# Fitting a minibinder to an oily, charged surface on a peroxiredoxin

Oily side chains favor being buried, while charged ones pay a price for leaving water. The site on our target, a thioredoxin-dependent peroxiredoxin from the Patescibacteria group, mixes the two: phenylalanines and isoleucines sit among lysines and arginines, on strands and loops. A binder has to accommodate both kinds of chemistry at close quarters.

The target sequence: MPPKKLLTVGSRAPSFTLKDAAGNAVSLKDFRGKKSVVLIFYPGDMTPGCTMQLCAIRDDWRKFAGTAVYGVNHADADSHNKFAKKFGLPFPLLIDKGKKVSARYGAIKQFFKARIIKRTVVGIGKDGRIFFLRRGMPKNSDILKAVASIV

The starting design, a helical minibinder of 67 residues: SEKEFRKALAKAAERAVSLMRKGASKKEIDKAIENFARILLKNQQYYDEEVEGEMAWIEEEYKKANQ

Here is the predicted structure of the unmutated complex.
């Protein structure tokens, strides 16, 4: 089989429909022509690194006004609700059962039968194309510069 | 703790590699690799280059055992 092409800045973002912890369906297509979307793929709720990353977004929340922000991992609604409530996260956490959307976005390291979510931040413009893609925990200033540059 | 995670992960990697080098059964090797993955998935906050090195070591030895 030919190797799967890597997503890069400029690529069309893979589609998705995922539920948030309240049961609302969130589809990428709903933002087309309306808002930029920032997806934060993270390996687990309540863990120190993931808490640090998501709380940093919370602390700068006013600067993300006009941008749709979502955390994404495989945890269920109860886990997401507890996490968001404990740390006052002002953006929804989406439920990616089976890690399928994480895999489409290249946020998975496959190790034999195990899938391990790699921390990844993806910015998707109103045109449905990726304008920001970073592994790890990029600084909010880098994300915000990218958001500002696509007006 | 991170110290306990790294010690347990290294031990699990050594076990898996030892079994592969001995020519243990596929079931026994798979169980050892699954145990390594279980430890990692429960402690993903510590995922870094050292962990990737342990994973690569297991992958390399697995390829050798299946040549």
């Amino acid at each position: 089989m030919p190797p799967k092409k890597l997503l890069t800045v400029g690529s069309r973002a893979p589609s998705f429909t995922l539920k948030d912890a309240a049961g609302n369906a969130v589809s990428l297509k709903d933002f087309r022509g309306k808002k930029s979307v920032v997806l934060i793929f993270y390996p687990g709720d309540m863990t120190p690194g993931c808490t640090m990353q998501l709380c940093a977004i919370r602390d700068d929340w006013r600067k993300f006004a006009g941008t749709a922000v979502y955390g994404v991992n495989h945890a269920d609604a109860d886990s997401h609700n507890k996490f968001a409530k404990k740390f006052g996260l002002p953006f929804p956490l989406l439920i990616d059962k089976g890690k399928k959307v994480s895999a489409r976005y290249g946020a998975i390291k496959q190790f034999f039968k195990a899938r391990i979510i790699k921390r990844t931040v993806v910015g998707i413009g109103k045109d449905g194309r990726i304008f920001f893609l970073r592994r790890g925990m990029p600084k909010n200033s880098d994300i915000l510069k990218a958001v500002a540059s696509i007006v | 703790s991170e110290k306990e995670f790294r010690k347990a992960l290294a031990k699990a990697a050594e076990r898996a590699v030892s079994l592969m080098r001995k020519g243990a059964s596929k079931k026994e090797i798979d169980k050892a690799i699954e145990n390594f993955a279980r430890i990692l998935l429960k402690n993903q906050q510590y995922y870094d280059e050292e962990v990737e090195g342990e994973m690569a070591w297991i992958e390399e030895e697995y390829k050798k055992a299946n040549q």

Every structure and binding effect here is computed, and none is measured. Each design makes one edit to the parent, meaning the best design so far.

## The binder's loop and flanking helices

With Y47F, the modelled complex seems just as tightly bound. Y47, in the loop between the binder's second and third helices, rests against the target's I116. Phenylalanine keeps that contact and also reaches the target's P43. The hydroxyl appears dispensable, but removing it brings no clear gain, so the parent stays.

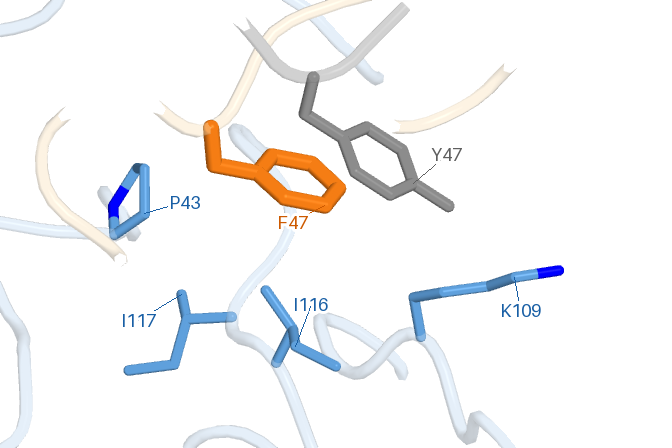
Y47F near the target's P43, K109, I116 and I117, with the old side chain gray, the new one orange and target residues blue. Dashes in these pictures mark polar contacts in a single prediction; a bond that most other predictions lack is treated as absent in the text.

If E59A is introduced, the predicted verdict is no change. E59, on the binder's third helix, forms a salt bridge with the target's K109 and lies against its F111. Alanine gives up both and only grazes the target's F112. That salt bridge may be worth little, as is common for ion pairs exposed to water. E59 remains.

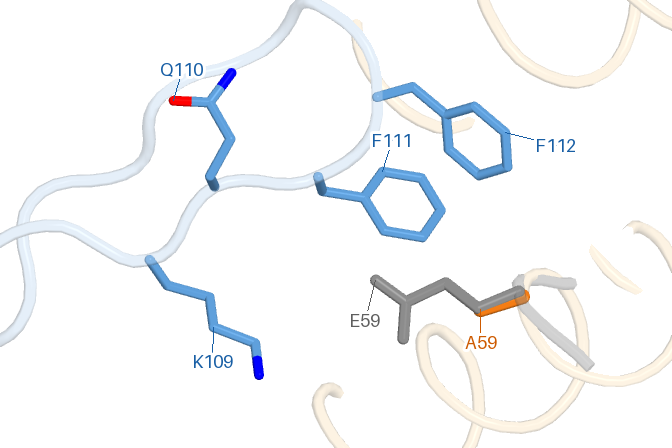
E59A with the target's K109, Q110, F111 and F112.

Q44E makes predicted binding stronger. On the binder's second helix, glutamine leans on the target's I116, whereas glutamate makes a hydrogen bond to the target's H74 and a salt bridge with its K99. The side chains are nearly the same shape, so the gain likely comes from placing a negative charge between suitable partners. This design becomes the parent.

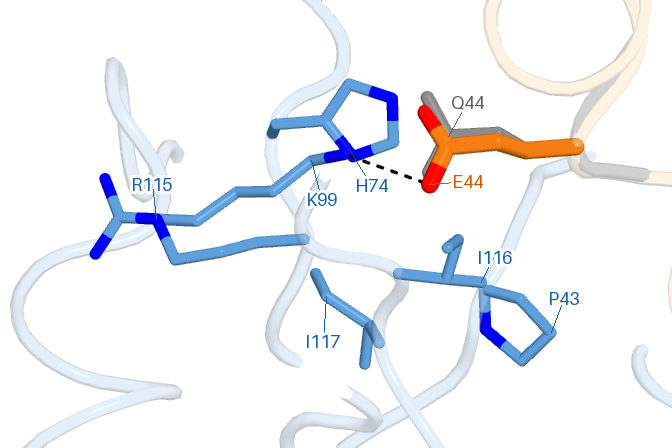
Q44E, with the old binder laid onto the new pose, near the target's H74, K99 and I116.

Given E54Y, computed binding stays level. Neither glutamate nor tyrosine makes a lasting contact with the target from this spot on the third helix. An aromatic ring can bury a lot of surface, but here it finds no partner, and the edit is set aside.

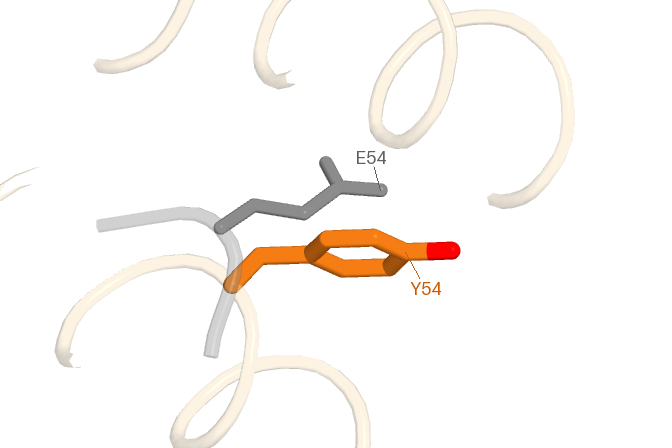
E54Y, with no target residue close enough to be drawn.

## Facing the target's F111, F112 and I116

Modeling suggests that, upon I33R, the binder loses affinity for the target. I33, on the second helix, packs against the target's F112. Arginine still touches that ring, as the binder's D30 and E34 now do, and its L41 reaches the target's I116. However, the binder's I58 and Y62 lose contact with F112. The long, charged side chain seems to trade a hydrophobic seat for a more polar one. The parent keeps I33.

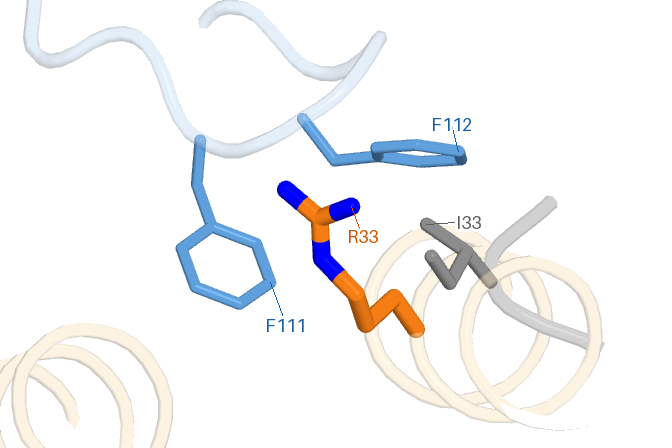
I33R beside the target's F111 and F112.

With F36A, the complex seems just as tightly bound in the model. F36, one helical turn along, lies against the target's F111, and alanine no longer holds that contact. The binder's A37 and L40 pick up contacts with F111, which may compensate for the missing ring. The parent is unchanged.

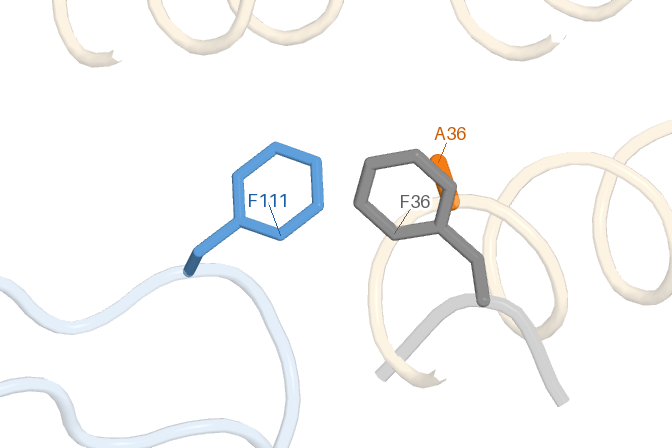
F36A beside the target's F111.

If F36L is introduced, the prediction is again no change. Leucine keeps touching the target's F111. The binder's L40 joins it and L41 reaches the target's I116, while the binder's M55 and I58 let go of the target's K109 and F112, respectively. Position 36 apparently does not need an aromatic ring, though with no gain from replacing it, F36 stays.

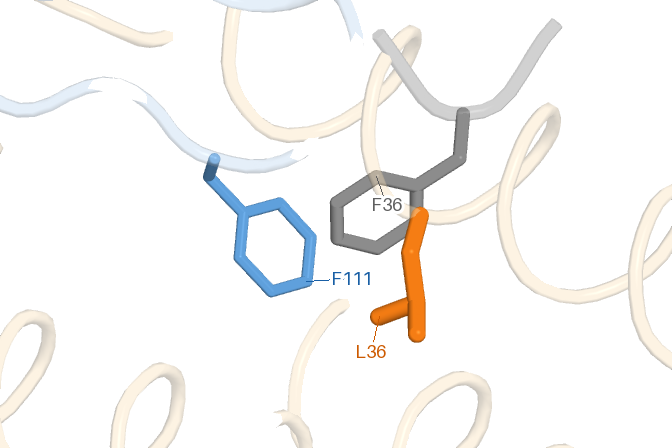
F36L beside the target's F111.

M55I makes predicted binding no different. From the third helix, methionine spans the target's K109 and F111, while the shorter isoleucine touches only F111. Nearby, the binder's L41 gains contact with the target's I116, and I58 loses the target's F112. Hydrophobic cover for F111 seems to be enough from this position. The edit is not carried forward.

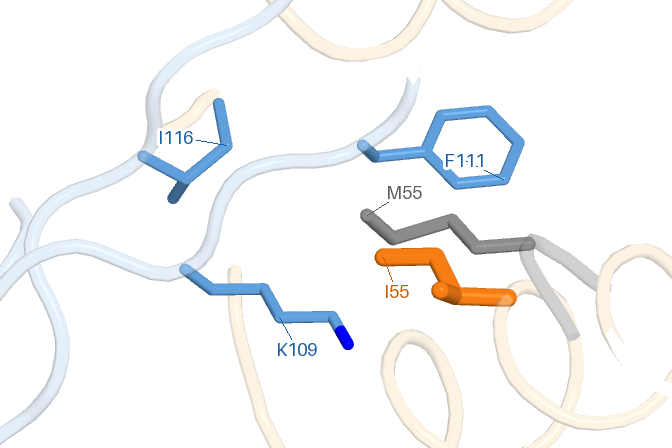
M55I among the target's K109, F111 and I116.

Given M55F, predicted binding drops sharply. Methionine sits against the target's K109 and F111, but with phenylalanine the model cannot place the binder reliably, so there are no new contacts to interpret. Since isoleucine is tolerated, a plausible inference is that a broad, rigid ring does not fit. M55 stays.

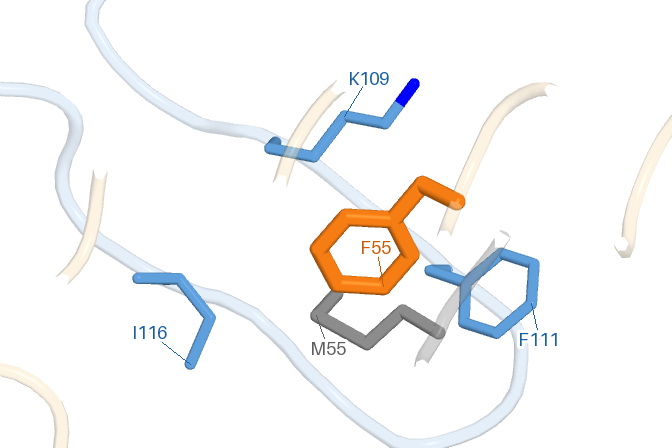
M55F with the target's K109, F111 and I116.

Upon I33F, the modelled binder loses affinity for the target. Phenylalanine meets the target's F112 just as isoleucine does, so the contacts alone do not explain the loss. Both replacements tried here are larger than isoleucine, which suggests that a compact shape matters. The edit is dropped.

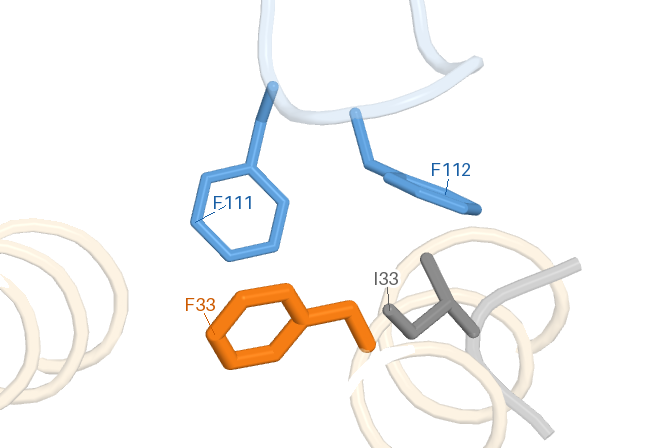
I33F beside the target's F111 and F112.

With L40F, the predicted complex seems far more loosely bound. Both side chains reach from the second helix to the target's I116. The binder's M55 loses the target's K109, but that contact also disappears harmlessly with F36L and M55I, making it a poor explanation. The larger ring may crowd the interface or the binder's own helices. The parent keeps L40.

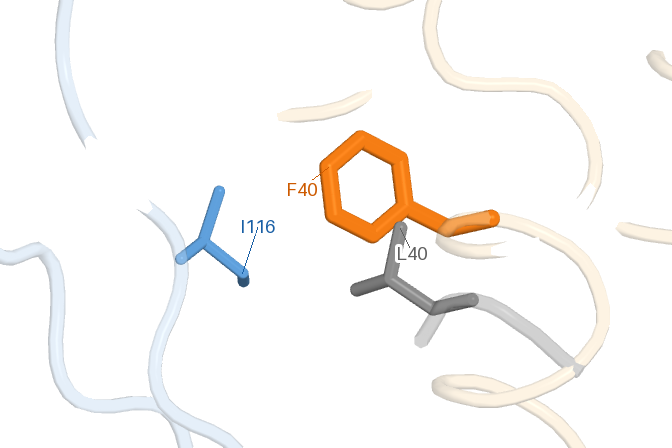
L40F beside the target's I116.

## The target's R119 and K109, and the binder's first helix

If D48E is introduced, the predicted verdict is improvement. Aspartate in the binder's loop has no stable partner on the target, while glutamate forms a salt bridge with the target's R119. The charge is the same, so the reach of an extra methylene is the likely benefit. The binder's E59 loses its salt bridge with the target's K109, a loss that E59A already suggested is affordable. The new parent carries Q44E/D48E.

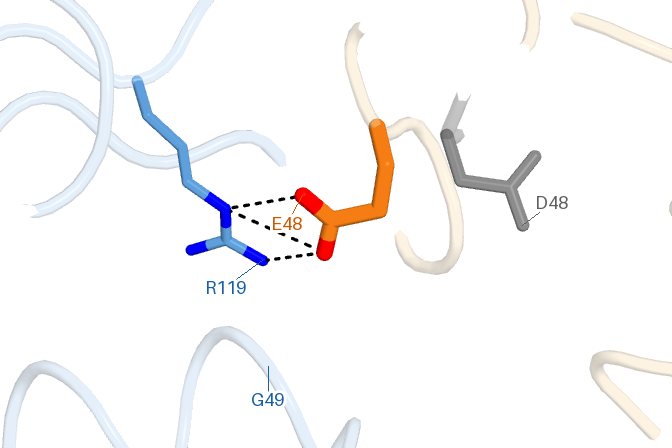
D48E near the target's G49 and R119.

M55Q makes predicted binding much weaker. Glutamine touches the target's K109 and F111, as methionine does, so the likely difference is chemical. It has a similar length but ends in a polar amide, which is costly to pull out of water without hydrogen-bond partners. Taken with the isoleucine and phenylalanine results, this suggests that position 55 needs to be both nonpolar and modest in bulk. M55 is retained.

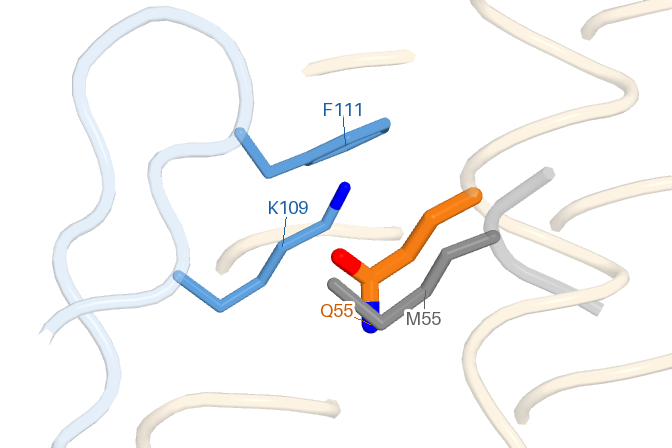
M55Q beside the target's K109 and F111.

Given E2N, expected binding stays level. E2, at the start of the binder's first helix, only brushes the target's P48, and asparagine makes no persistent contact. So peripheral a position seems to contribute little, and the parent stands.

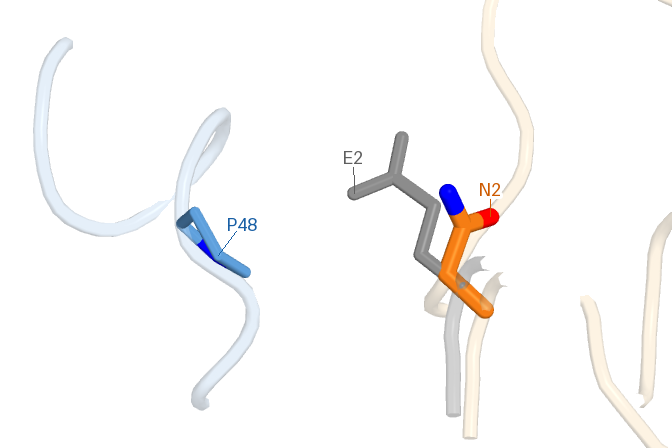
E2N near the target's P48.

## Along the target's F111 to A114

Modeling suggests that, upon A37E, the binder gains affinity for the target. Alanine on the second helix touches only the target's F111. Glutamate keeps that contact, extends along the target's K113 and A114, and hydrogen-bonds to their backbone. A carboxylate is a good acceptor for backbone NH groups, which probably explains how a charge can help so close to an oily patch. The parent now carries A37E/Q44E/D48E.

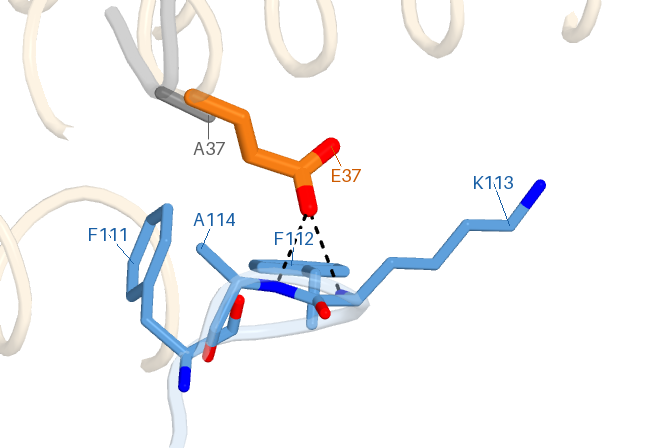
A37E alongside the target's F111, F112, K113 and A114.

With F36L, this time on the updated parent, the modelled complex seems just as tightly bound. Leucine again touches the target's F111, and the binder's L40 shifts from the target's I116 to F111. The binder's E37 moves from F111 to F112 and loses its hydrogen bond to the target's A114. The neighbors appear able to rearrange at little net cost, and F36 stays.

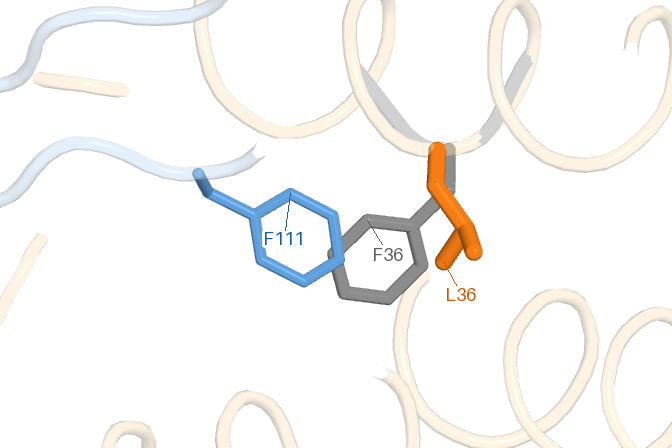
F36L in the updated parent, beside the target's F111.

If I58F is introduced, the computed verdict is no change. Both residues contact the target's F111 and F112 from the third helix. The binder's L40 gains contact with F111, while its E37 loses that ring and its E52 loses the target's K109. There seems to be room for phenylalanine here, but no reward for it, so I58 remains.

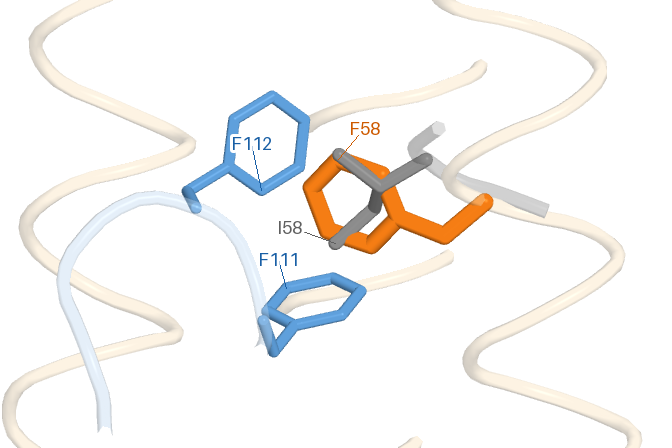
I58F against the target's F111 and F112.

## What this target wants

The best design is A37E/Q44E/D48E. It is predicted to bind far better than the start, and its interface is modelled with confidence.

The final sequence: SEKEFRKALAKAAERAVSLMRKGASKKEIDKAIENFERILLKNEQYYEEEVEGEMAWIEEEYKKANQ

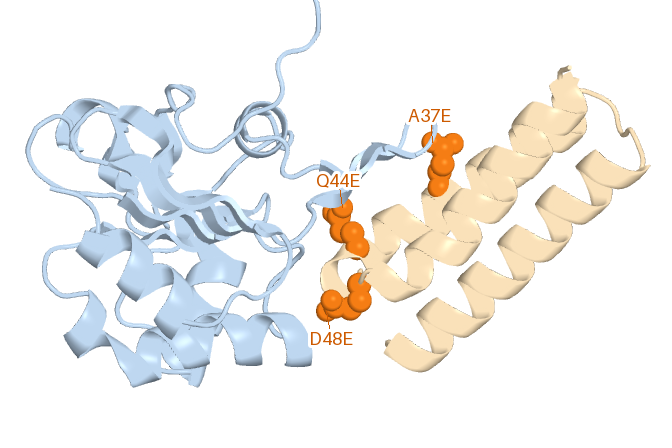
The whole final complex, with the target pale blue, the binder pale orange and the side chains that differ from the start as orange spheres.

The predictions favor a well-fitted hydrophobic center over the target's F111, F112 and I116. On the binder, that means a compact isoleucine at 33, leucine at 40, and methionine or isoleucine at 55. Positions 36 and 58 are more forgiving, and the binder's L41 and Y62 also line this surface, though neither is tested.

Around that center, the predictions favor glutamates that reach specific target partners: E37 for the backbone of K113 and A114, E44 for H74 and K99, and E48 for R119. Not every ion pair counts, since the binder's E59 can give up the target's K109 at no apparent cost.

The edits to avoid, according to the models, are phenylalanine at binder positions 33, 40 or 55, arginine at 33, and glutamine at 55. Each puts extra bulk or polarity where a moderate-sized hydrophobic side chain already seems to fit.